The starting design is an antibody Fv, a heavy chain (HC) and light chain (LC) variable domain pair, and its target is putative mRNA interferase YoeB, the toxin half of a bacterial toxin-antitoxin pair.

Target sequence: MSQKTKLQNKKAATENAQVSFTTIGWEDFEHWRASDTKIHAEICRLIGECMRTPFEGLGKPEPLKGDLSGYWSRRITKEHRFVYYFSAGMLTVIACRYHY
Starting design: VH: DVQLQESGPSLVKPSQTLSLTCSVTGDSLSFFRRSWIRKFPGNRLEYMGYVTLLGGTKYNPSLKSRISITRDTSKNQYYLDLNSVTTEDTATYYCANKSLKYWGQGTLVTVSA VL: DIVLTQSPATLSVTPGNSVSLSCRASQSIDKSLHWYQQKSHESPRLLIKYASESLSGIPSRFSGSGSGTDFTLSINSVETEDFGMYFCQQEKSFPPTFGGGTKLEIK

Residues are numbered sequentially along each chain as shown. All structures here, and all effects on binding, come from computational prediction; none has been measured in a laboratory.

The starting design sits across a mixed surface: a helical stretch of the target around Glu27 to Ser35, a loop near Asp67 and Leu68, and the chain's end from Arg97 to Tyr100. The heavy chain brings mostly nonpolar and aromatic groups. HC Phe32 packs against target Ile24 and Ala95, HC Tyr50 against target Tyr98, and HC Leu54 against target Leu68 and Tyr100. HC Arg33 adds a salt bridge with target Asp28, and framework residue HC Arg71 one with target Asp67. The light chain is more polar: LC Lys49 pairs with target Glu30, LC Glu91 with target Arg97, and LC Tyr50 packs over target Glu30, His31 and Ala34. Two like-charge contacts stand out, HC Lys98 near target Arg97 and LC Glu53 near target Glu30.

Step one makes HC Leu54Gln/LC Glu91Arg. The affinity conferred by this pair is predicted to trail that of the current lead, so the starting design is kept. HC Leu54, in CDR-H2, packs on target Leu68 and Tyr100; LC Glu91, in CDR-L3, holds a salt bridge with target Arg97. The variant has no confidently predicted placement, so its new contacts can't be read. A likely reason is that Gln is poorly matched to a nonpolar contact and Arg faces another positive charge, but the step doesn't separate the two.

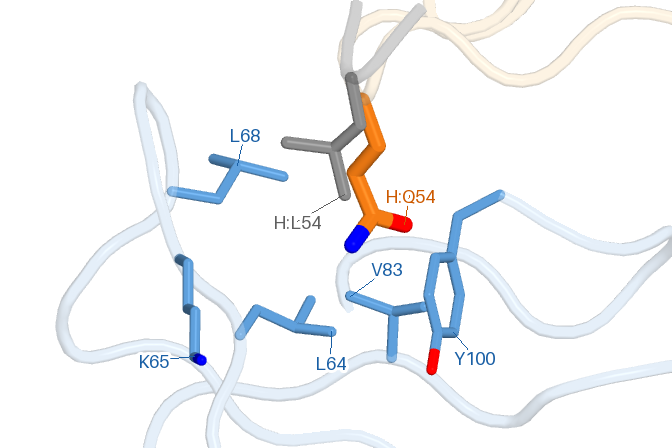
HC Leu54Gln laid onto the earlier design's pose, with the old side chain in gray, the new one in orange and target residues Leu64, Lys65, Leu68, Val83 and Tyr100 in blue. Each close-up shows one of several predicted models, with close polar atoms joined by dashes; the text goes by what most predictions agree on, which may be fewer bonds.

Step two makes HC Gly56Asp, also in CDR-H2. The interface with the target after this change is predicted to be plausibly less stable, and the lead stands. HC Gly56 has only marginal contact with target Tyr100, so little is given up there. The model doesn't settle on a pose for the variant, and the contacts don't explain the loss.

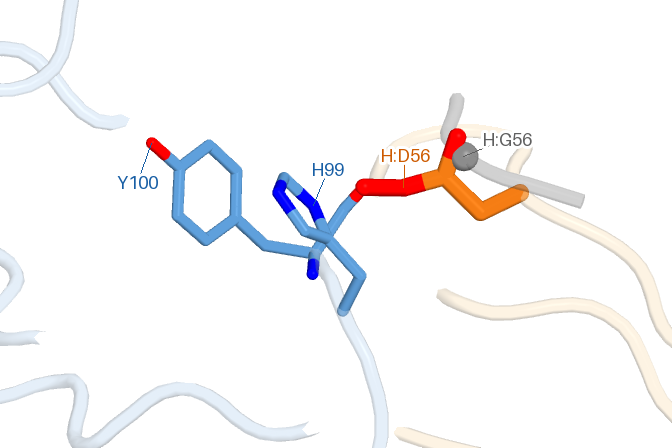
HC Gly56Asp, with target residues His99 and Tyr100.

Step three makes HC Phe32Leu/LC Tyr50Trp. With these changes, the binder appears in the prediction to bind the target less tightly, and the lead is unchanged. HC Phe32, in CDR-H1, packs on target Ile24 and Ala95. LC Tyr50, in CDR-L2, packs on target Glu30, His31 and Ala34, and its side chain hydrogen-bonds to the backbone of His31. Again the variant's pose is uncertain. Trp lacks Tyr's hydroxyl and is larger, while Leu loses an aromatic ring; either could matter, and the pair can't say which.

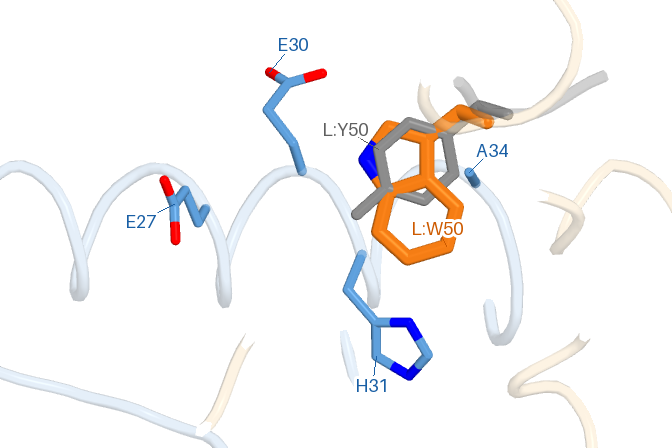
LC Tyr50Trp, with target residues Glu27, Glu30, His31 and Ala34.

Step four makes HC Gly56Arg/LC Asp30Lys/LC Lys49Arg. The predicted effect of this trio on binding is favorable, and it becomes the current lead. HC Arg56 now packs on target His99 and Tyr100, where Gly had almost nothing to offer. The light chain changes look less productive: LC Lys30 only grazes target Ser35, which Asp30 had packed against, and LC Arg49 shows no steady contact in place of the old salt bridge with target Glu30. Elsewhere, the like-charge contact between HC Lys98 and target Arg97 disappears, as does the packing of HC Tyr50 on target Tyr98. The longer side chain at HC 56 is a plausible contributor, but no variant isolates it.

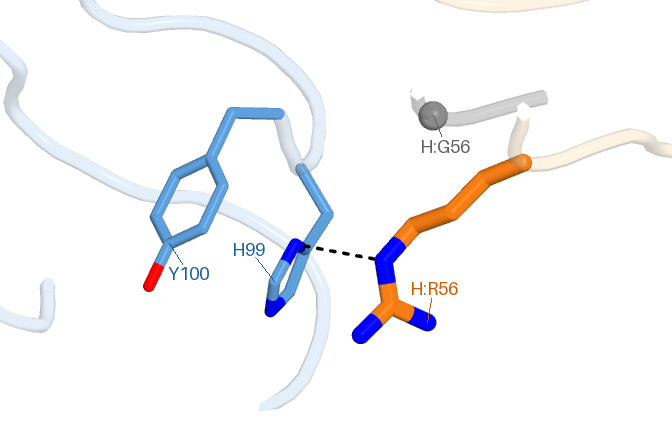
HC Gly56Arg, with target residues His99 and Tyr100.

Step five makes LC Glu53Gln, in CDR-L2. This change probably makes no difference to binding, on the model's estimate, and the lead stays. In that lead, LC Glu53 sits near the like charge of target Glu30 but also forms a salt bridge with target Arg33. Neutral Gln has only slight contact with target Glu30 and Ala34. Perhaps losing a repulsion and an attraction together roughly cancels out.

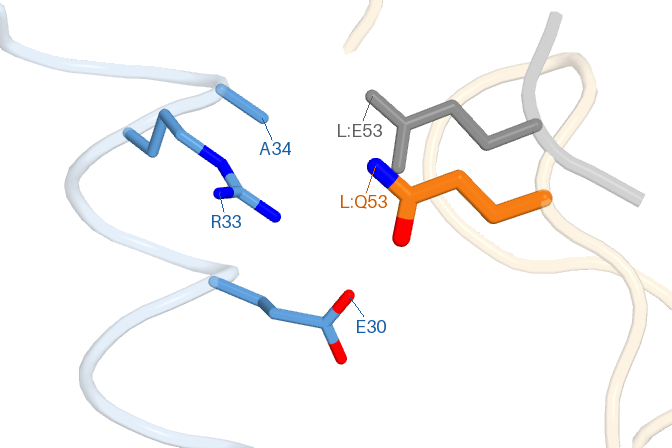
LC Glu53Gln, with target residues Glu30, Arg33 and Ala34.

Step six makes HC Leu54Met/LC Tyr50Arg. The variant is scored, and the predicted verdict is inconsequential; the lead is kept. HC Met54 still packs on target Tyr100 and gains a backbone-to-backbone hydrogen bond with it, but gives up target Leu68. LC Arg50 exchanges Tyr's contacts with target His31 and Ala34 for packing on Glu30 and His31, plus a side-chain hydrogen bond to the backbone of Glu27. Other contacts fade, including HC Phe32 on target Ile24. Met remains nonpolar, which may be why it is tolerated, though one change could be masking the other.

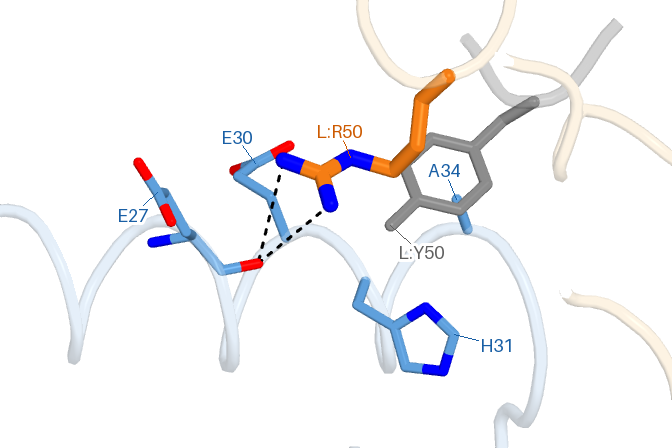
LC Tyr50Arg, with target residues Glu27, Glu30, His31 and Ala34.

Step seven makes HC Thr52Ile/HC Ser99Trp. The affinity conferred by this pair is predicted to trail that of the current lead by a wide margin, so neither change is carried forward. In CDR-H2, the side chain of HC Thr52 hydrogen-bonds to the backbone of target Tyr100. HC Ser99, in CDR-H3, lightly touches target Glu27. No reliable pose emerges for the variant. Ile can't make a side-chain hydrogen bond, and Trp is far bulkier than Ser; both are candidate causes.

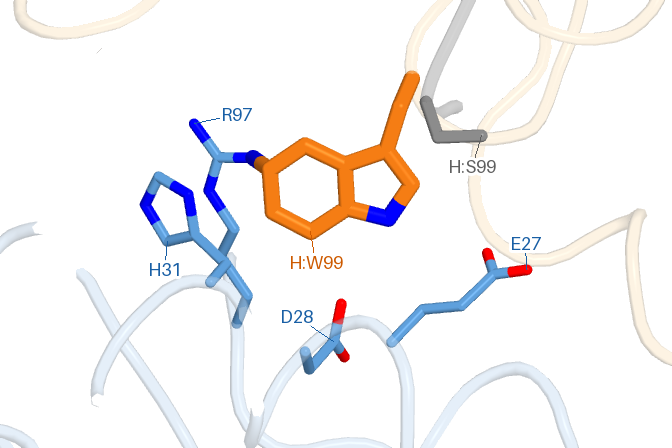
HC Ser99Trp, with target residues Glu27, Asp28, His31 and Arg97.

Step eight makes HC Phe31Leu/HC Phe32Tyr/HC Leu54Arg. The interface with the target after these changes is predicted to be plausibly less stable, and the lead holds. HC Phe31, in CDR-H1, packs on target Leu68, Tyr71 and Ile94; Leu31 keeps only Leu68. HC Tyr32 retains its predecessor's packing on target Ile24. HC Arg54 keeps target Tyr100 but loses Leu68. The likeliest reading is that nonpolar contact has shrunk at HC 31 and HC 54, with the shares unknown.

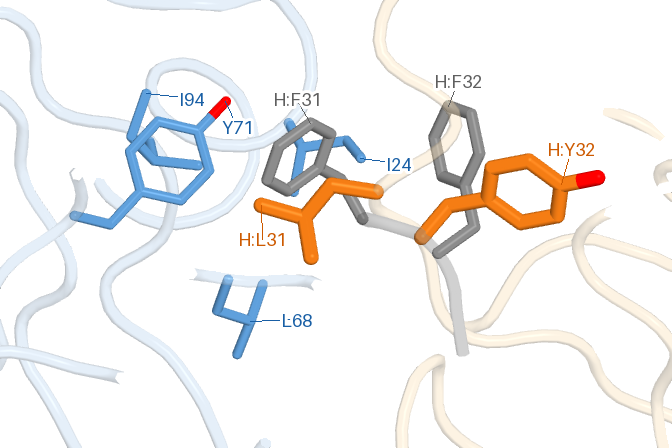
HC Phe31Leu and HC Phe32Tyr, with target residues Ile24, Leu68, Tyr71 and Ile94.

Step nine makes HC Phe31Ile/HC Leu54Asp/LC Glu53Gln. With these changes, the binder appears in the prediction to bind the target much less tightly, and the lead is unchanged. The pose is too uncertain to show new contacts. LC Glu53Gln alone was neutral in step five, so suspicion falls on the two heavy chain changes. Asp puts a charge where Leu made nonpolar contact with target Leu68 and Tyr100, a likely penalty, but HC Phe31Ile may share the blame.

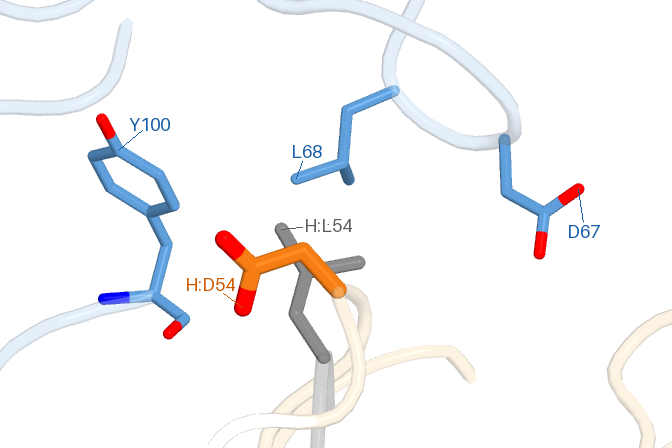
HC Leu54Asp, with target residues Asp67, Leu68 and Tyr100.

Step ten makes HC Thr52Ile on its own. The predicted effect of this change on binding is detrimental, and the lead remains. Here the change from step seven stands alone, and the drop is plain rather than large. The variant's pose is again unreliable, but the side-chain hydrogen bond from HC Thr52 to the backbone of target Tyr100 is one that Ile can't replace. That loss is the probable cause.

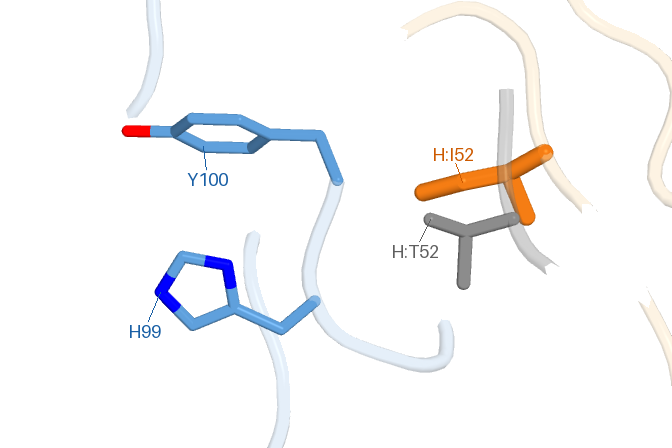
HC Thr52Ile, with target residues His99 and Tyr100.

Step eleven makes LC Ser32Thr/LC Glu91Ile. Together they probably impair binding, according to the model, and are not carried forward. LC Thr32, in CDR-L1, packs on target Ala34 and Ser35, which Ser had scarcely met. LC Ile91 forms a hydrogen bond through its own backbone to target Arg97, but the salt bridge of Glu91 is gone. Losing that charge pairing is the likely cost, even with a few packing gains elsewhere.

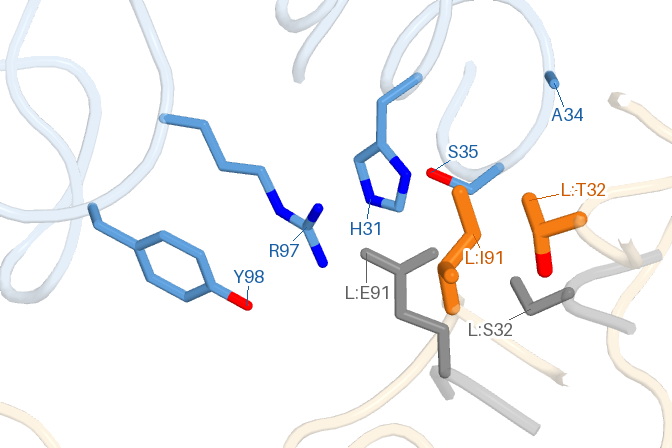
LC Glu91Ile and LC Ser32Thr, with target residues His31, Ala34, Ser35, Arg97 and Tyr98.

Step twelve makes HC Lys98Ser, in CDR-H3. The variant is scored, and the predicted verdict is beneficial; it becomes the current lead. This is puzzling from contacts alone. HC Lys98 has a salt bridge with target Asp28, a side-chain hydrogen bond to the backbone of target Arg97, and packing on Tyr98, whereas Ser98 has no steady target contact. Removing a positive charge near target Arg97 may help, but the listed contacts don't account for the gain.

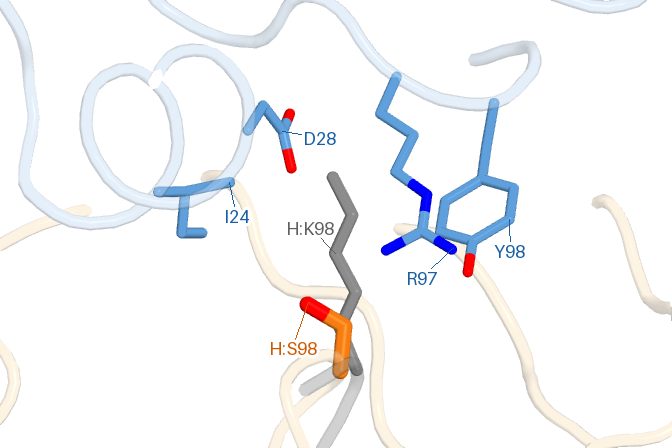
HC Lys98Ser, with target residues Ile24, Asp28, Arg97 and Tyr98.

Step thirteen makes HC Leu29Gly/HC Leu54Asp. The affinity conferred by this pair is predicted to trail that of the current lead by a wide margin, so the lead stays. HC Leu29, in CDR-H1, packs on target Thr23, and HC Leu54 on target Asp67, Leu68 and Tyr100. The variant has no dependable pose. Asp54 would bring a negative charge near target Asp67 and remove nonpolar contact, a plausible cause, though Gly29 also strips away a side chain.

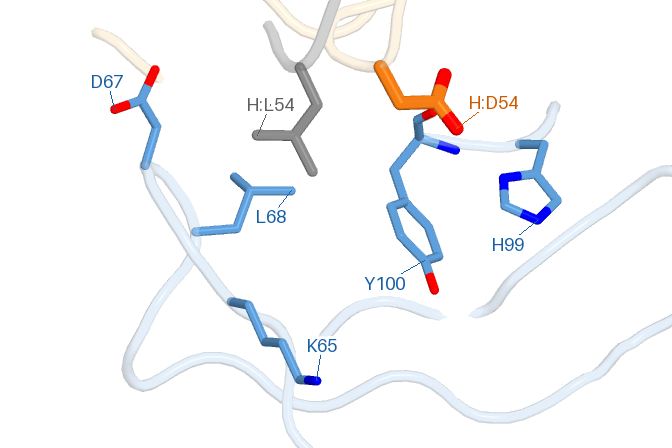
HC Leu54Asp, with target residues Lys65, Asp67, Leu68, His99 and Tyr100.

Step fourteen makes HC Phe31Val alone. The interface with the target after this change is predicted to be plausibly less stable, and the lead is kept. Val31 still packs on target Leu68 but loses Tyr71 and Ile94. HC Arg56 gains a side-chain hydrogen bond to the backbone of target Tyr100, evidently not enough to compensate. The smaller, non-aromatic side chain probably fills this nonpolar site less well.

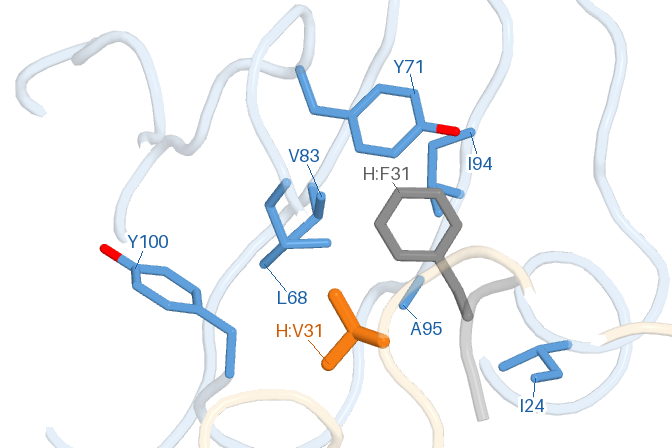
HC Phe31Val, with target residues Ile24, Leu68, Tyr71, Val83, Ile94, Ala95 and Tyr100.

Step fifteen makes LC Ser32Thr/LC Glu91Asp. With these changes, the binder appears in the prediction to bind the target more tightly, and the pair becomes the current lead. LC Thr32 again packs on target Ala34 and Ser35. LC Asp91 keeps the salt bridge with target Arg97 and adds a hydrogen bond from its own backbone, while Glu's packing on His31 and Arg97 goes. Compared with step eleven, the result suggests that an acid matters at LC 91, although the two steps start from different leads.

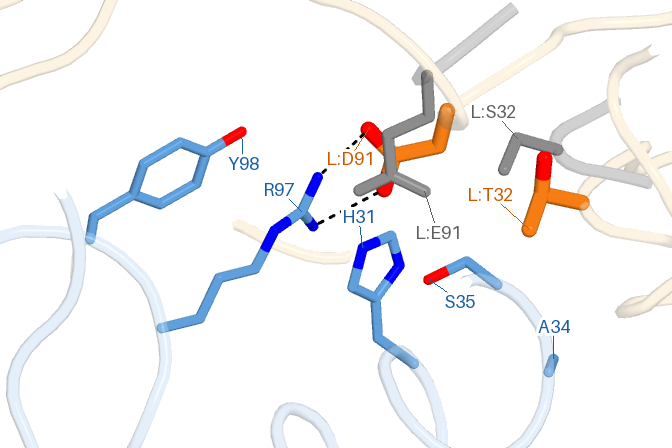
LC Glu91Asp and LC Ser32Thr, with target residues His31, Ala34, Ser35, Arg97 and Tyr98.

Step sixteen makes HC Arg34Leu, in CDR-H1. The predicted effect of this change on binding is strongly favorable, and it becomes the current lead. Neither Arg34 nor Leu34 has a steady target contact, so any benefit must be indirect. Around it, HC Phe31 gains packing on target Thr22, HC Leu53 on Ile24, and HC Leu54 a backbone-to-backbone hydrogen bond with Tyr100; LC Asp91 loses its backbone hydrogen bond to Arg97. Swapping a charged side chain for a nonpolar one may let the neighboring loops settle better, but that is only an inference.

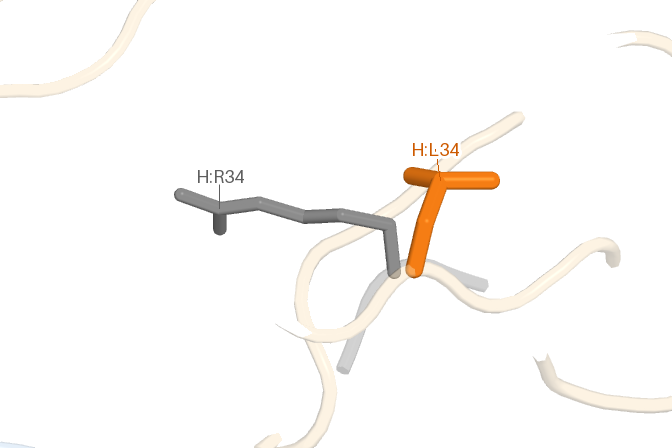
HC Arg34Leu, with no target residue close enough to be drawn.

Step seventeen makes LC Arg49Lys, in the framework. This change probably makes no difference to binding, in the model's view, and the lead is kept. Both side chains form a salt bridge with target Glu30. Since both are positively charged, the similar result is unsurprising.

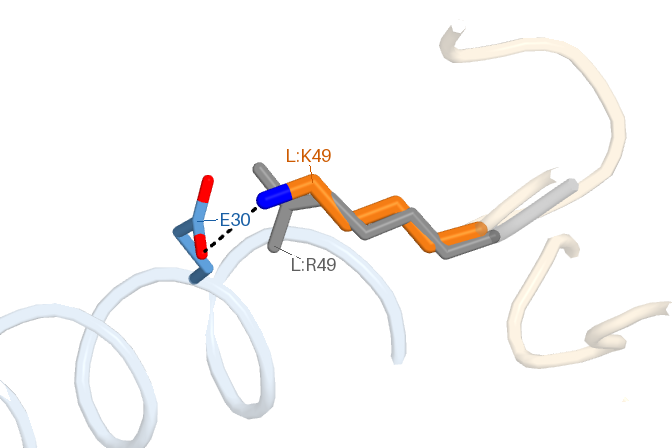
LC Arg49Lys, with target residue Glu30.

The best design overall is therefore the lead established by HC Arg34Leu, predicted to be far better than the starting design, with a confidently modelled interface.

Final design: VH: DVQLQESGPSLVKPSQTLSLTCSVTGDSLSFFRLSWIRKFPGNRLEYMGYVTLLGRTKYNPSLKSRISITRDTSKNQYYLDLNSVTTEDTATYYCANSSLKYWGQGTLVTVSA VL: DIVLTQSPATLSVTPGNSVSLSCRASQSIKKTLHWYQQKSHESPRLLIRYASESLSGIPSRFSGSGSGTDFTLSINSVETEDFGMYFCQQDKSFPPTFGGGTKLEIK

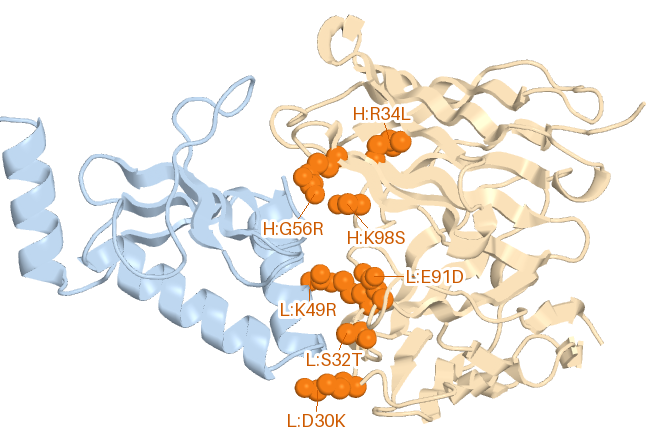
The whole final complex, with the target in pale blue, the binder in pale orange and the side chains that differ from the start as orange spheres.

What, then, does this target want from a binder? At its nonpolar patch, the predictions favor a large aromatic at HC 31: Val alone is worse, and Leu and Ile appear only in losing combinations. HC 54 seems to want a nonpolar side chain against target Leu68 and Tyr100. Met is tolerated alongside another change, whereas Gln, Arg and Asp all occur in weaker combinations, with the two Asp variants among the worst; none was tried alone. Next door, HC Thr52 is worth keeping for its hydrogen bond to the backbone of Tyr100, and Arg at HC 56 is favored over Gly only as part of a trio, while Asp there is unfavorable.

The charged positions ask for matching partners. The predictions favor an acid at LC 91 facing target Arg97, with Asp doing well beside LC Ser32Thr, and either Lys or Arg at LC 49 facing target Glu30. HC Arg33 pairs with target Asp28 and LC Lys92 hydrogen-bonds to the backbone of Ser35; neither was varied, so their importance is assumed, not tested. LC 53 is forgiving, and LC Tyr50 makes good contacts, although Arg there came out even in company with HC Leu54Met.

What to avoid is a charge or polar group in the nonpolar patch, loss of the acid facing Arg97, and Lys at HC 98, where Ser is favored for reasons the contacts leave open. Finally, HC Leu34 is a reminder to look behind the interface: a residue that never touches the target can still have a large predicted effect.